Q: A lysine on one of the target's helices faces three binder aspartates. What are the two proteins?

A: The target is an ABM domain-containing protein from Hymenobacter metallicola, and the binder is a nanobody. All structures and binding changes here are computed, not measured.

Q: Here are the sequences, numbered sequentially rather than by an antibody scheme.

Target: MDSSHVQVARVVVNATKLDQYRAALKEQVETSMRIEPGVLLLYAVADKKNLTHITLMERYASEAARQAHMKAPHFLKYRATVKEMVQSVVLVETTPIVLEAKPQRSGKF

Starting binder: QVQLVESGGGSVQAGGSLRLSCAASGSISRLYQLGWFRQAPGKEREGVAALDAADGDAYYADSVKGRFTVSLDNAKNTVYLQMNSLKPEDTALYYCAASRSWNRNWTPEGTYEYWGQGTQVTVSA

Predicted complex (target, then binder):
């Protein structure tokens, strides 16, 4: 079992702000994956039956990397931008059972 | 594990002031929302104030707006409730609460994972 830190976030978004929220989230995630080497994975998906219910899977190299992410200027900007768009955030600490992914081709994003 | 310990309760005459403290210890780096609740005899526990731990935004029940102030001292890991212009109706057992979740509707006690034992506030006419 590696020492990486895995967290799940469940977000409920105000339906009238969904497009704005998704745009802000996408920008934050893409920035984090580009400039924060300690952020290993950020997946965000919406429930097809209710698009306002969004789940994030987050993998960090360490707890220190997660804390650095939480203090990053682009993340703080994101939080401020979306605060009025969000109804709730539930953070779930996890214990990884297995962490597997297939390699992706370079440049496919 | 998070432990919350309240202090600062006591007796005061109407119009007086008290400051409640809630010392937090344990795995507190992930606390997202902090709250104060109260329960008067024979009544349900009700939300009094809440604080977003990350940005300092504060929320208040209408019955206490302008009289109560919630704050956080990160260096001491302590949440305060400053209570001014106290009324007999403020008499209650006051609880500190904390959650790793944030909810725009901050008043439901069921969203708070951690609770203190409470501190009594008594306001005499």
């Amino acid at each position: 079992m590696d020492s990486s830190h895995v967290q799940v976030a469940r977000v409920v978004v105000n339906a009238t702000k969904l497009d704005q929220y998704r745009a802000a989230l996408k920008e934050q995630v893409e920035t984090s994956m580009r400039i924060e080497p300690g952020v290993l994975l950020l997946y965000a998906v919406a429930d097809k039956k209710n698009l306002t219910h969004i789940t994030l899977m987050e993998r960090y190299a360490s707890e220190a990397a997660r804390q650095a992410h939480m203090k990053a200027p682009h993340f703080l900007k994101y939080r401020a931008t979306v605060k009025e768009m969000v109804q709730s955030v539930v953070l779930v600490e996890t214990t990884p059972i297995v962490l597997e992914a297939k390699p992706q081709r370079s440049g496919k994003f | 594990q998070v432990q919350l310990v309240e202090s600062g309760g006591g007796s005061v005459q109407a119009g007086g002031s008290l400051r409640l403290s809630c010392a937090a210890s344990g795995s507190i780096s992930r606390l997202y929302q902090l709250g104060w609740f109260r329960q008067a005899p024979g009544k349900e526990r009700e939300g009094v104030a809440a604080l977003d731990a990350a940005d300092g935004d504060a929320y208040y029940a209408d019955s206490v707006k302008g009289r109560f102030t919630v704050s956080l001292d990160n260096a001491k890991n302590t949440v305060y409730l400053q209570m001014n212009s106290l009324k007999p109706e403020d008499t209650a057992l006051y609880y500190c609460a904390a959650s790793r979740s944030w909810n725009r509707n901050w008043t439901p006690e069921g969203t708070y994972e951690y609770w203190g034992q409470g501190t009594q506030v008594t306001v005499s006419a």

Binder Ser101, in CDR3, packs against target Val90. With p.Ser101Val, would binding get stronger?

A: No, it is predicted to weaken greatly. Valine still touches Val90, so the contacts don't explain the loss; a branched side chain may crowd this spot.

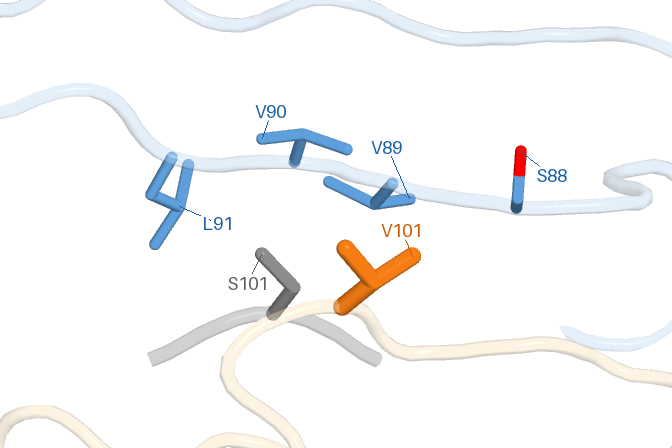
The edit p.Ser101Val near target Val90, with the old side chain gray, the new one orange and target residues blue. The close-ups each come from a single predicted structure, whose polar contacts are dashed; the text counts only contacts that most of the models share.

Q: Binder Ser29 (CDR1) grazes target Glu63, Arg66 and Gln67, while binder Arg100 (CDR3) grazes target Leu91 and Glu93. Does p.Ser29Asn + p.Arg100Tyr + p.Ser101Thr make a stronger partner?

A: No, a weaker one in the prediction. Asn29 and Tyr100 only brush the target, Thr101 stays on Val90, and binder Trp102 loses target Ser88. Threonine branches like valine, but no single edit can be blamed.

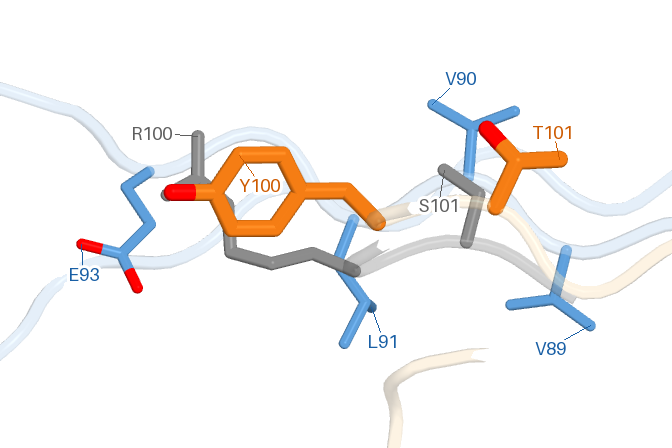
The edits p.Ser101Thr and p.Arg100Tyr near target Val90, Leu91 and Glu93.

Q: Binder Ala54, in CDR2, scarcely reaches target Arg79. Is p.Ala54Ile tolerated without loss of affinity?

A: Yes, and predicted affinity improves. Isoleucine packs against target Met70 and Arg79, probably covering nonpolar surface beyond alanine's reach. This mutant becomes the parent sequence.

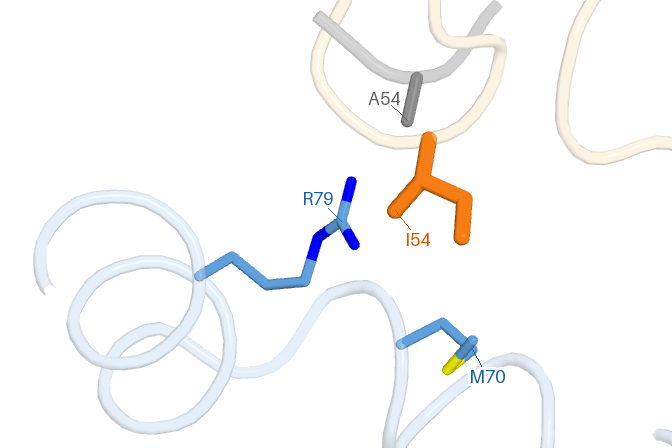
The edit p.Ala54Ile near target Met70 and Arg79.

Q: Binder Tyr32, in CDR1, hydrogen-bonds to target Arg79 and packs against it, Val89 and Leu91. Does p.Tyr32Leu hurt binding?

A: No, it is predicted to help, and it is carried forward. Leucine gives up Arg79 but keeps Val89 and Leu91, and binder Arg100 gains a backbone hydrogen bond with Leu91. The smaller side chain may let the chains settle together better.

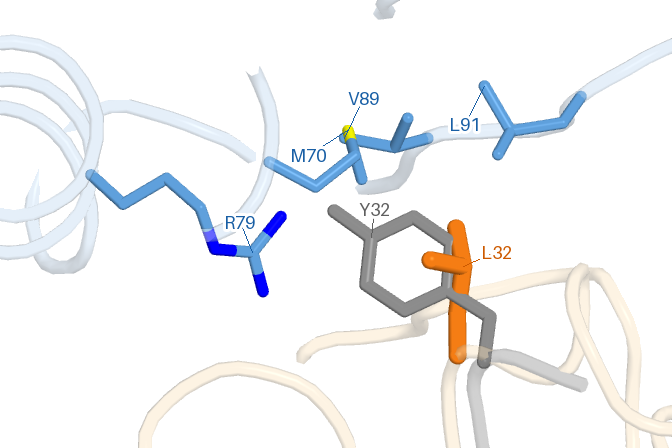
The edit p.Tyr32Leu near target Arg79, Val89 and Leu91.

Q: Binder Arg30, in CDR1, hydrogen-bonds to target Gln7 and forms salt bridges with Glu63 and Glu93, but lies against the like-charged Arg66. Binder Asn105 and Pro108, in CDR3, make no steady contact. Weaker or stronger with p.Arg30Tyr + p.Asn105Asp + p.Pro108Leu?

A: Stronger, as modelled, and all three join the parent sequence. Tyr30 packs against target Gln7, Arg66, Leu91 and Glu93, and binder Arg100 now pairs with Glu93. Relief of charge repulsion is plausible, though the other two edits, still out of contact, may contribute.

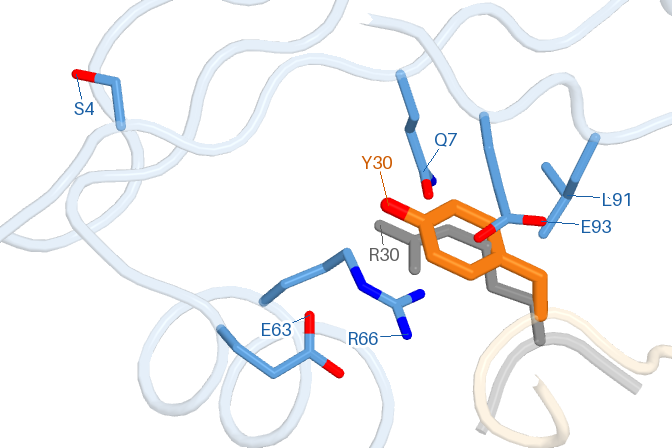
The edit p.Arg30Tyr near target Gln7, Glu63, Arg66, Leu91 and Glu93.

Q: Binder Gln33, in CDR1, has no steady target contact. Would p.Gln33Leu strengthen binding?

A: No, predicted binding stays about the same. Leucine finds no partner either, so the parent sequence stands.

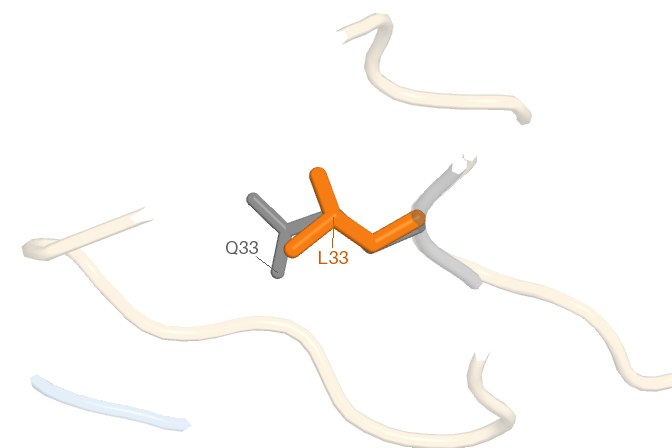
The edit p.Gln33Leu, with no target residue close enough to draw.

Q: Binder Leu31 (CDR1) and Ser99 (CDR3) also lack steady contacts. Does p.Leu31Ile + p.Gln33Leu + p.Ser99Ala give the target a stronger partner?

A: No, an equivalent one is predicted. None of the new residues engages the target, and binder Trp102 loses target Ser88 at no evident cost.

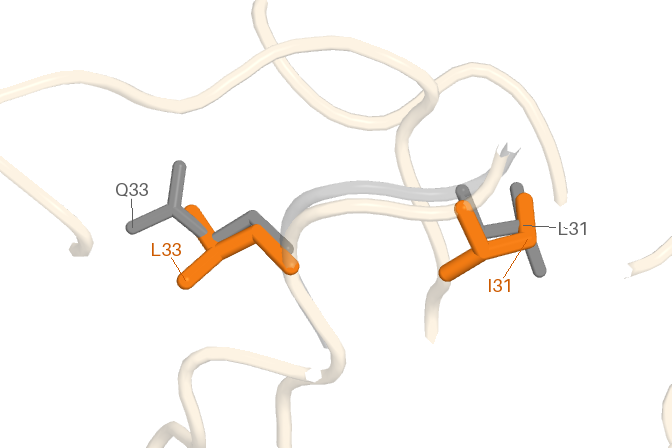
The edits p.Leu31Ile and p.Gln33Leu, with no target residue in range.

Q: Binder Tyr30 rests on target Gln7, Arg66, Leu91 and Glu93. Is p.Tyr30Phe tolerated?

A: Yes, with computed affinity essentially unchanged. Phenylalanine trades Leu91 for target His5 and keeps the rest, suggesting that the ring matters more than the hydroxyl. Tyrosine stays.

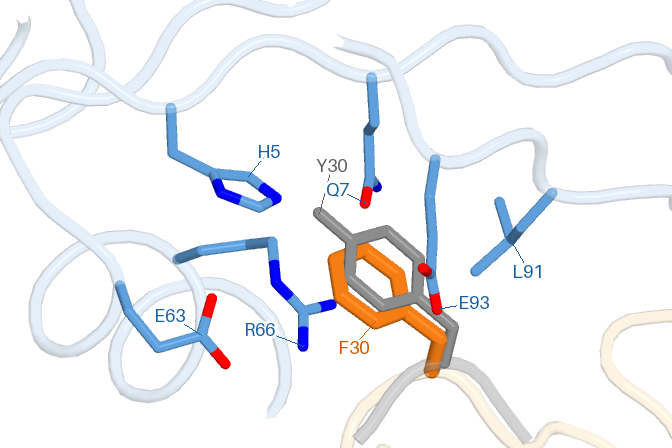
The edit p.Tyr30Phe near target His5, Gln7, Arg66, Leu91 and Glu93.

Q: Binder Ile54 packs against target Met70 and Arg79. Does p.Ile54Ser hurt?

A: Yes, it hurts predicted binding. Serine hydrogen-bonds to Arg79, which apparently cannot repay the lost packing.

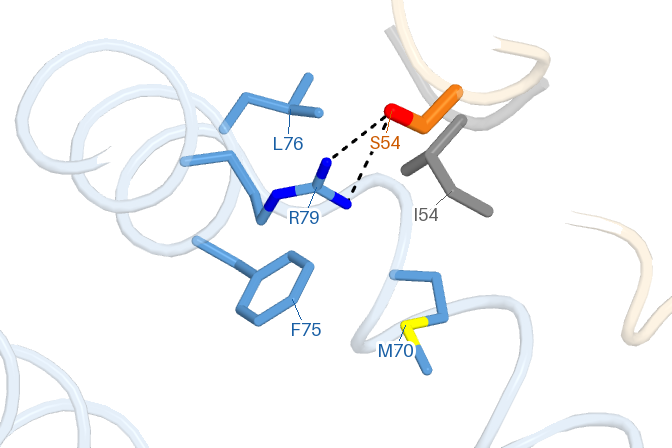
The edit p.Ile54Ser near target Met70 and Arg79.

Q: At that same contact, weaker or stronger with p.Ile54Ala?

A: Weaker, the model says. Alanine loses Met70 and only skims Arg79, which supports a need for nonpolar bulk. Isoleucine stays.

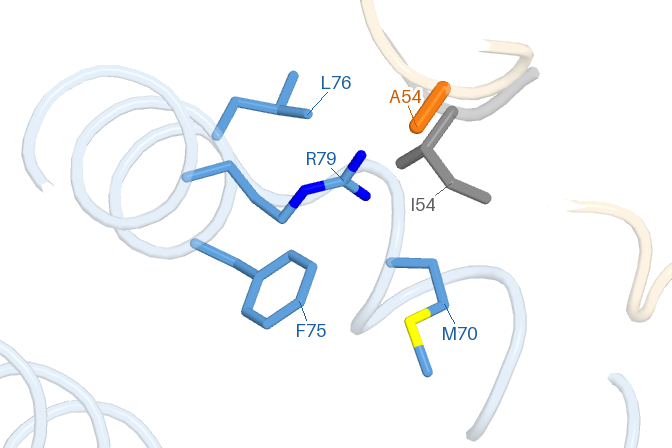
The edit p.Ile54Ala near target Met70 and Arg79.

Q: Binder Ile28 (CDR1) and Glu109 (CDR3), like Leu31, make no lasting contact. With p.Ile28Thr + p.Leu31Ile + p.Glu109Leu, would binding get stronger?

A: No, it is expected to stay much the same, probably because all three remain off the interface.

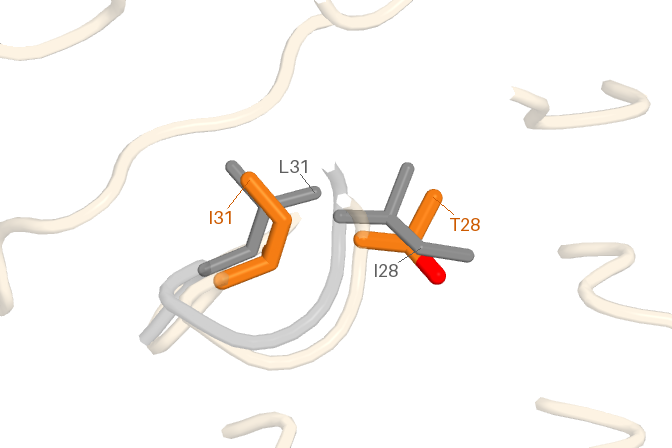
The edits p.Ile28Thr and p.Leu31Ile, with no target residue near enough to show.

Q: Binder Thr111, in CDR3, is out of contact too. Does p.Ile28Thr + p.Glu109Leu + p.Thr111Ile make a stronger partner?

A: No, a comparable one in the prediction. Again, no replacement takes hold of the target.

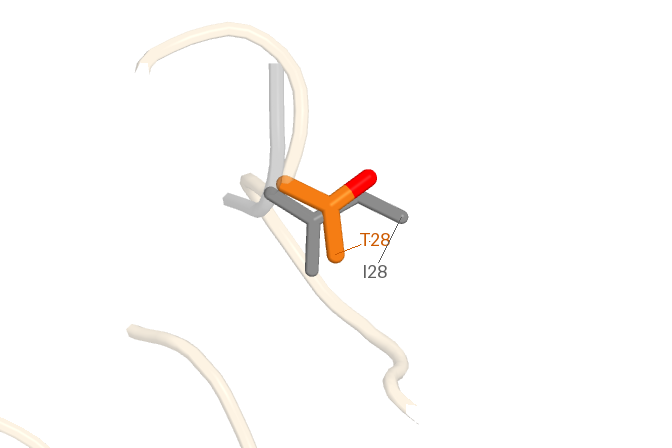
The edit p.Ile28Thr, with no target residue in range.

Q: Is p.Thr111Ile tolerated alone?

A: Yes, with predicted affinity about level. Isoleucine has no steady contact to profit from, and the parent sequence is kept.

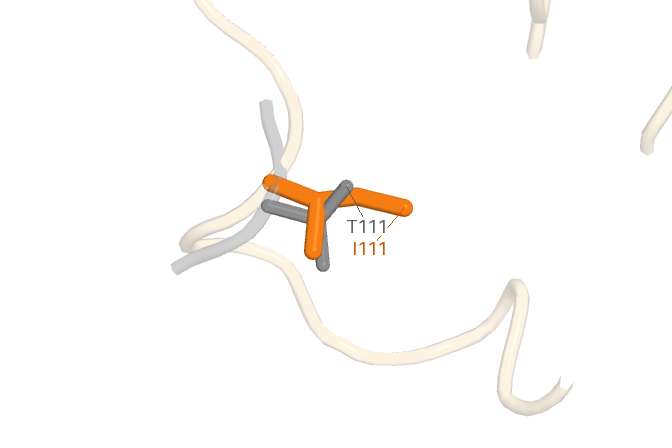
The edit p.Thr111Ile, with no target residue close enough to draw.

Q: Binder Arg100 has a backbone hydrogen bond with target Leu91 and a salt bridge with Glu93. Does p.Arg100His hurt?

A: No, modelled binding is essentially unchanged. Histidine keeps the backbone bond and drops the salt bridge, so that charge pair seems dispensable. Arginine stays.

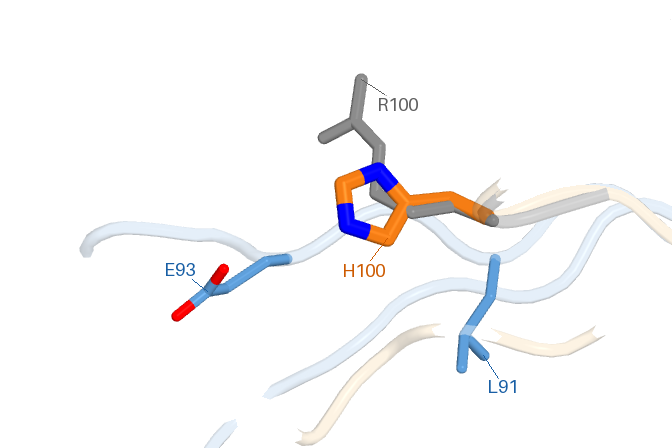
The edit p.Arg100His near target Leu91 and Glu93.

Q: Binder Asp52, in CDR2, forms salt bridges with target Arg79 and Lys83, while binder Tyr30 and Ile54 pack around target Arg66 and Met70, respectively. Weaker or stronger with p.Tyr30Asp + p.Asp52Trp + p.Ile54Asp?

A: Far weaker, by prediction. Asp30 pairs with Arg66 and Asp54 with Arg79, but their predecessors' packing is gone. Trp52 lies against Lys83 without a salt bridge, and binder Leu32 loses target Val89 and Leu91. The new charge pairs apparently cannot offset all this, though each edit's share is unknown.

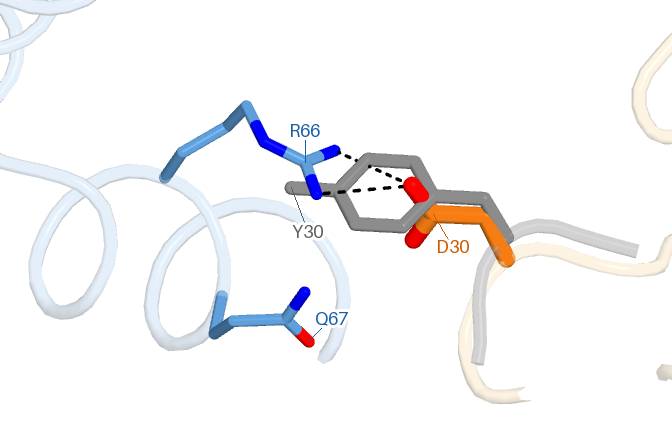
The edit p.Tyr30Asp near target Arg66 and Gln67, with the old binder overlaid on the new pose.

Q: Back at binder Ile54, on target Met70 and Arg79, would p.Ile54Leu strengthen binding?

A: No, computed binding is about equal. Leucine packs against both, so size and nonpolar character seem to count more than exact shape. Isoleucine is retained.

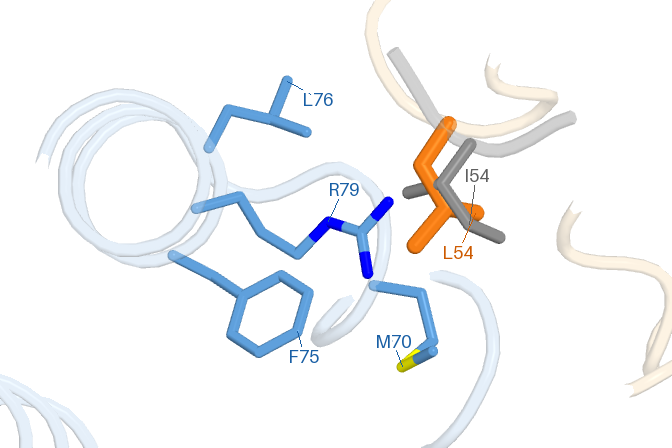
The edit p.Ile54Leu near target Met70 and Arg79.

Q: Binder Trp102, in CDR3, packs against target Lys83, Val86, Gln87 and Ser88, with a backbone hydrogen bond to Val89. Its neighbors Arg100 and Ser101 meet target Leu91, Glu93 and Val90. Does p.Arg100Trp + p.Ser101Phe + p.Trp102Val make a stronger partner?

A: No, a much weaker one is predicted. The mutant has no reliable modelled placement, so its contacts cannot be read. Crowding at 101 or losing the ring at 102 could be responsible, but neither is isolated.

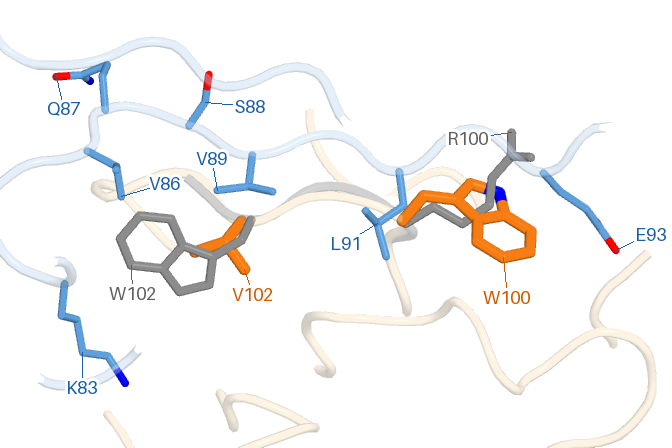
The edits p.Trp102Val and p.Arg100Trp near target Lys83, Val86 to Val89, Leu91 and Glu93.

Q: Which design comes out best?

A: The one with p.Arg30Tyr + p.Tyr32Leu + p.Ala54Ile + p.Asn105Asp + p.Pro108Leu. It is predicted to bind far better than the start, with a confidently modelled interface.

Final binder: QVQLVESGGGSVQAGGSLRLSCAASGSISYLLQLGWFRQAPGKEREGVAALDAIDGDAYYADSVKGRFTVSLDNAKNTVYLQMNSLKPEDTALYYCAASRSWNRDWTLEGTYEYWGQGTQVTVSA

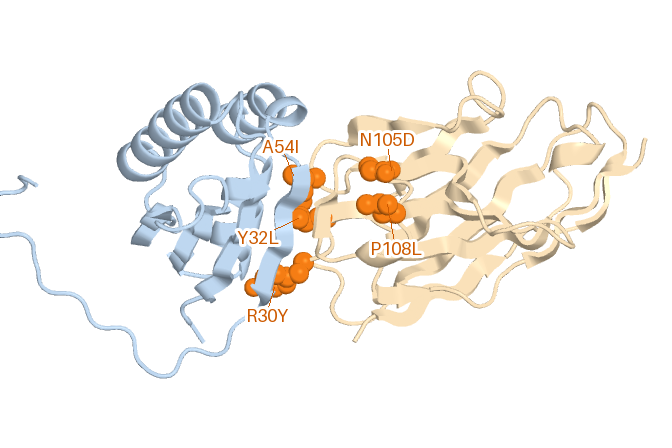
The final complex, with the target pale blue, the binder pale orange and side chains that differ from the start as orange spheres.

Q: What does this target want from a binder?

A: The predictions favor an aromatic ring at binder position 30 against target Arg66, leucine at 32 on target Val89 and Leu91, and isoleucine or leucine at 54 on target Met70 and Arg79.

They also favor keeping CDR3 along the target's strand, with a small serine at 101 and backbone hydrogen bonds from binder Arg100, Trp102 and Arg104 to target Leu91, Val89 and Gln87. Binder Asp52, Asp55, Asp57 and Tyr59 surround target Lys83, and Trp102 packs against it, though none of these is tested alone.

They disfavor branched or bulky residues at 101, small ones at 54, and trading packing for polar contacts there. Edits confined to positions away from the target bring no predicted gain.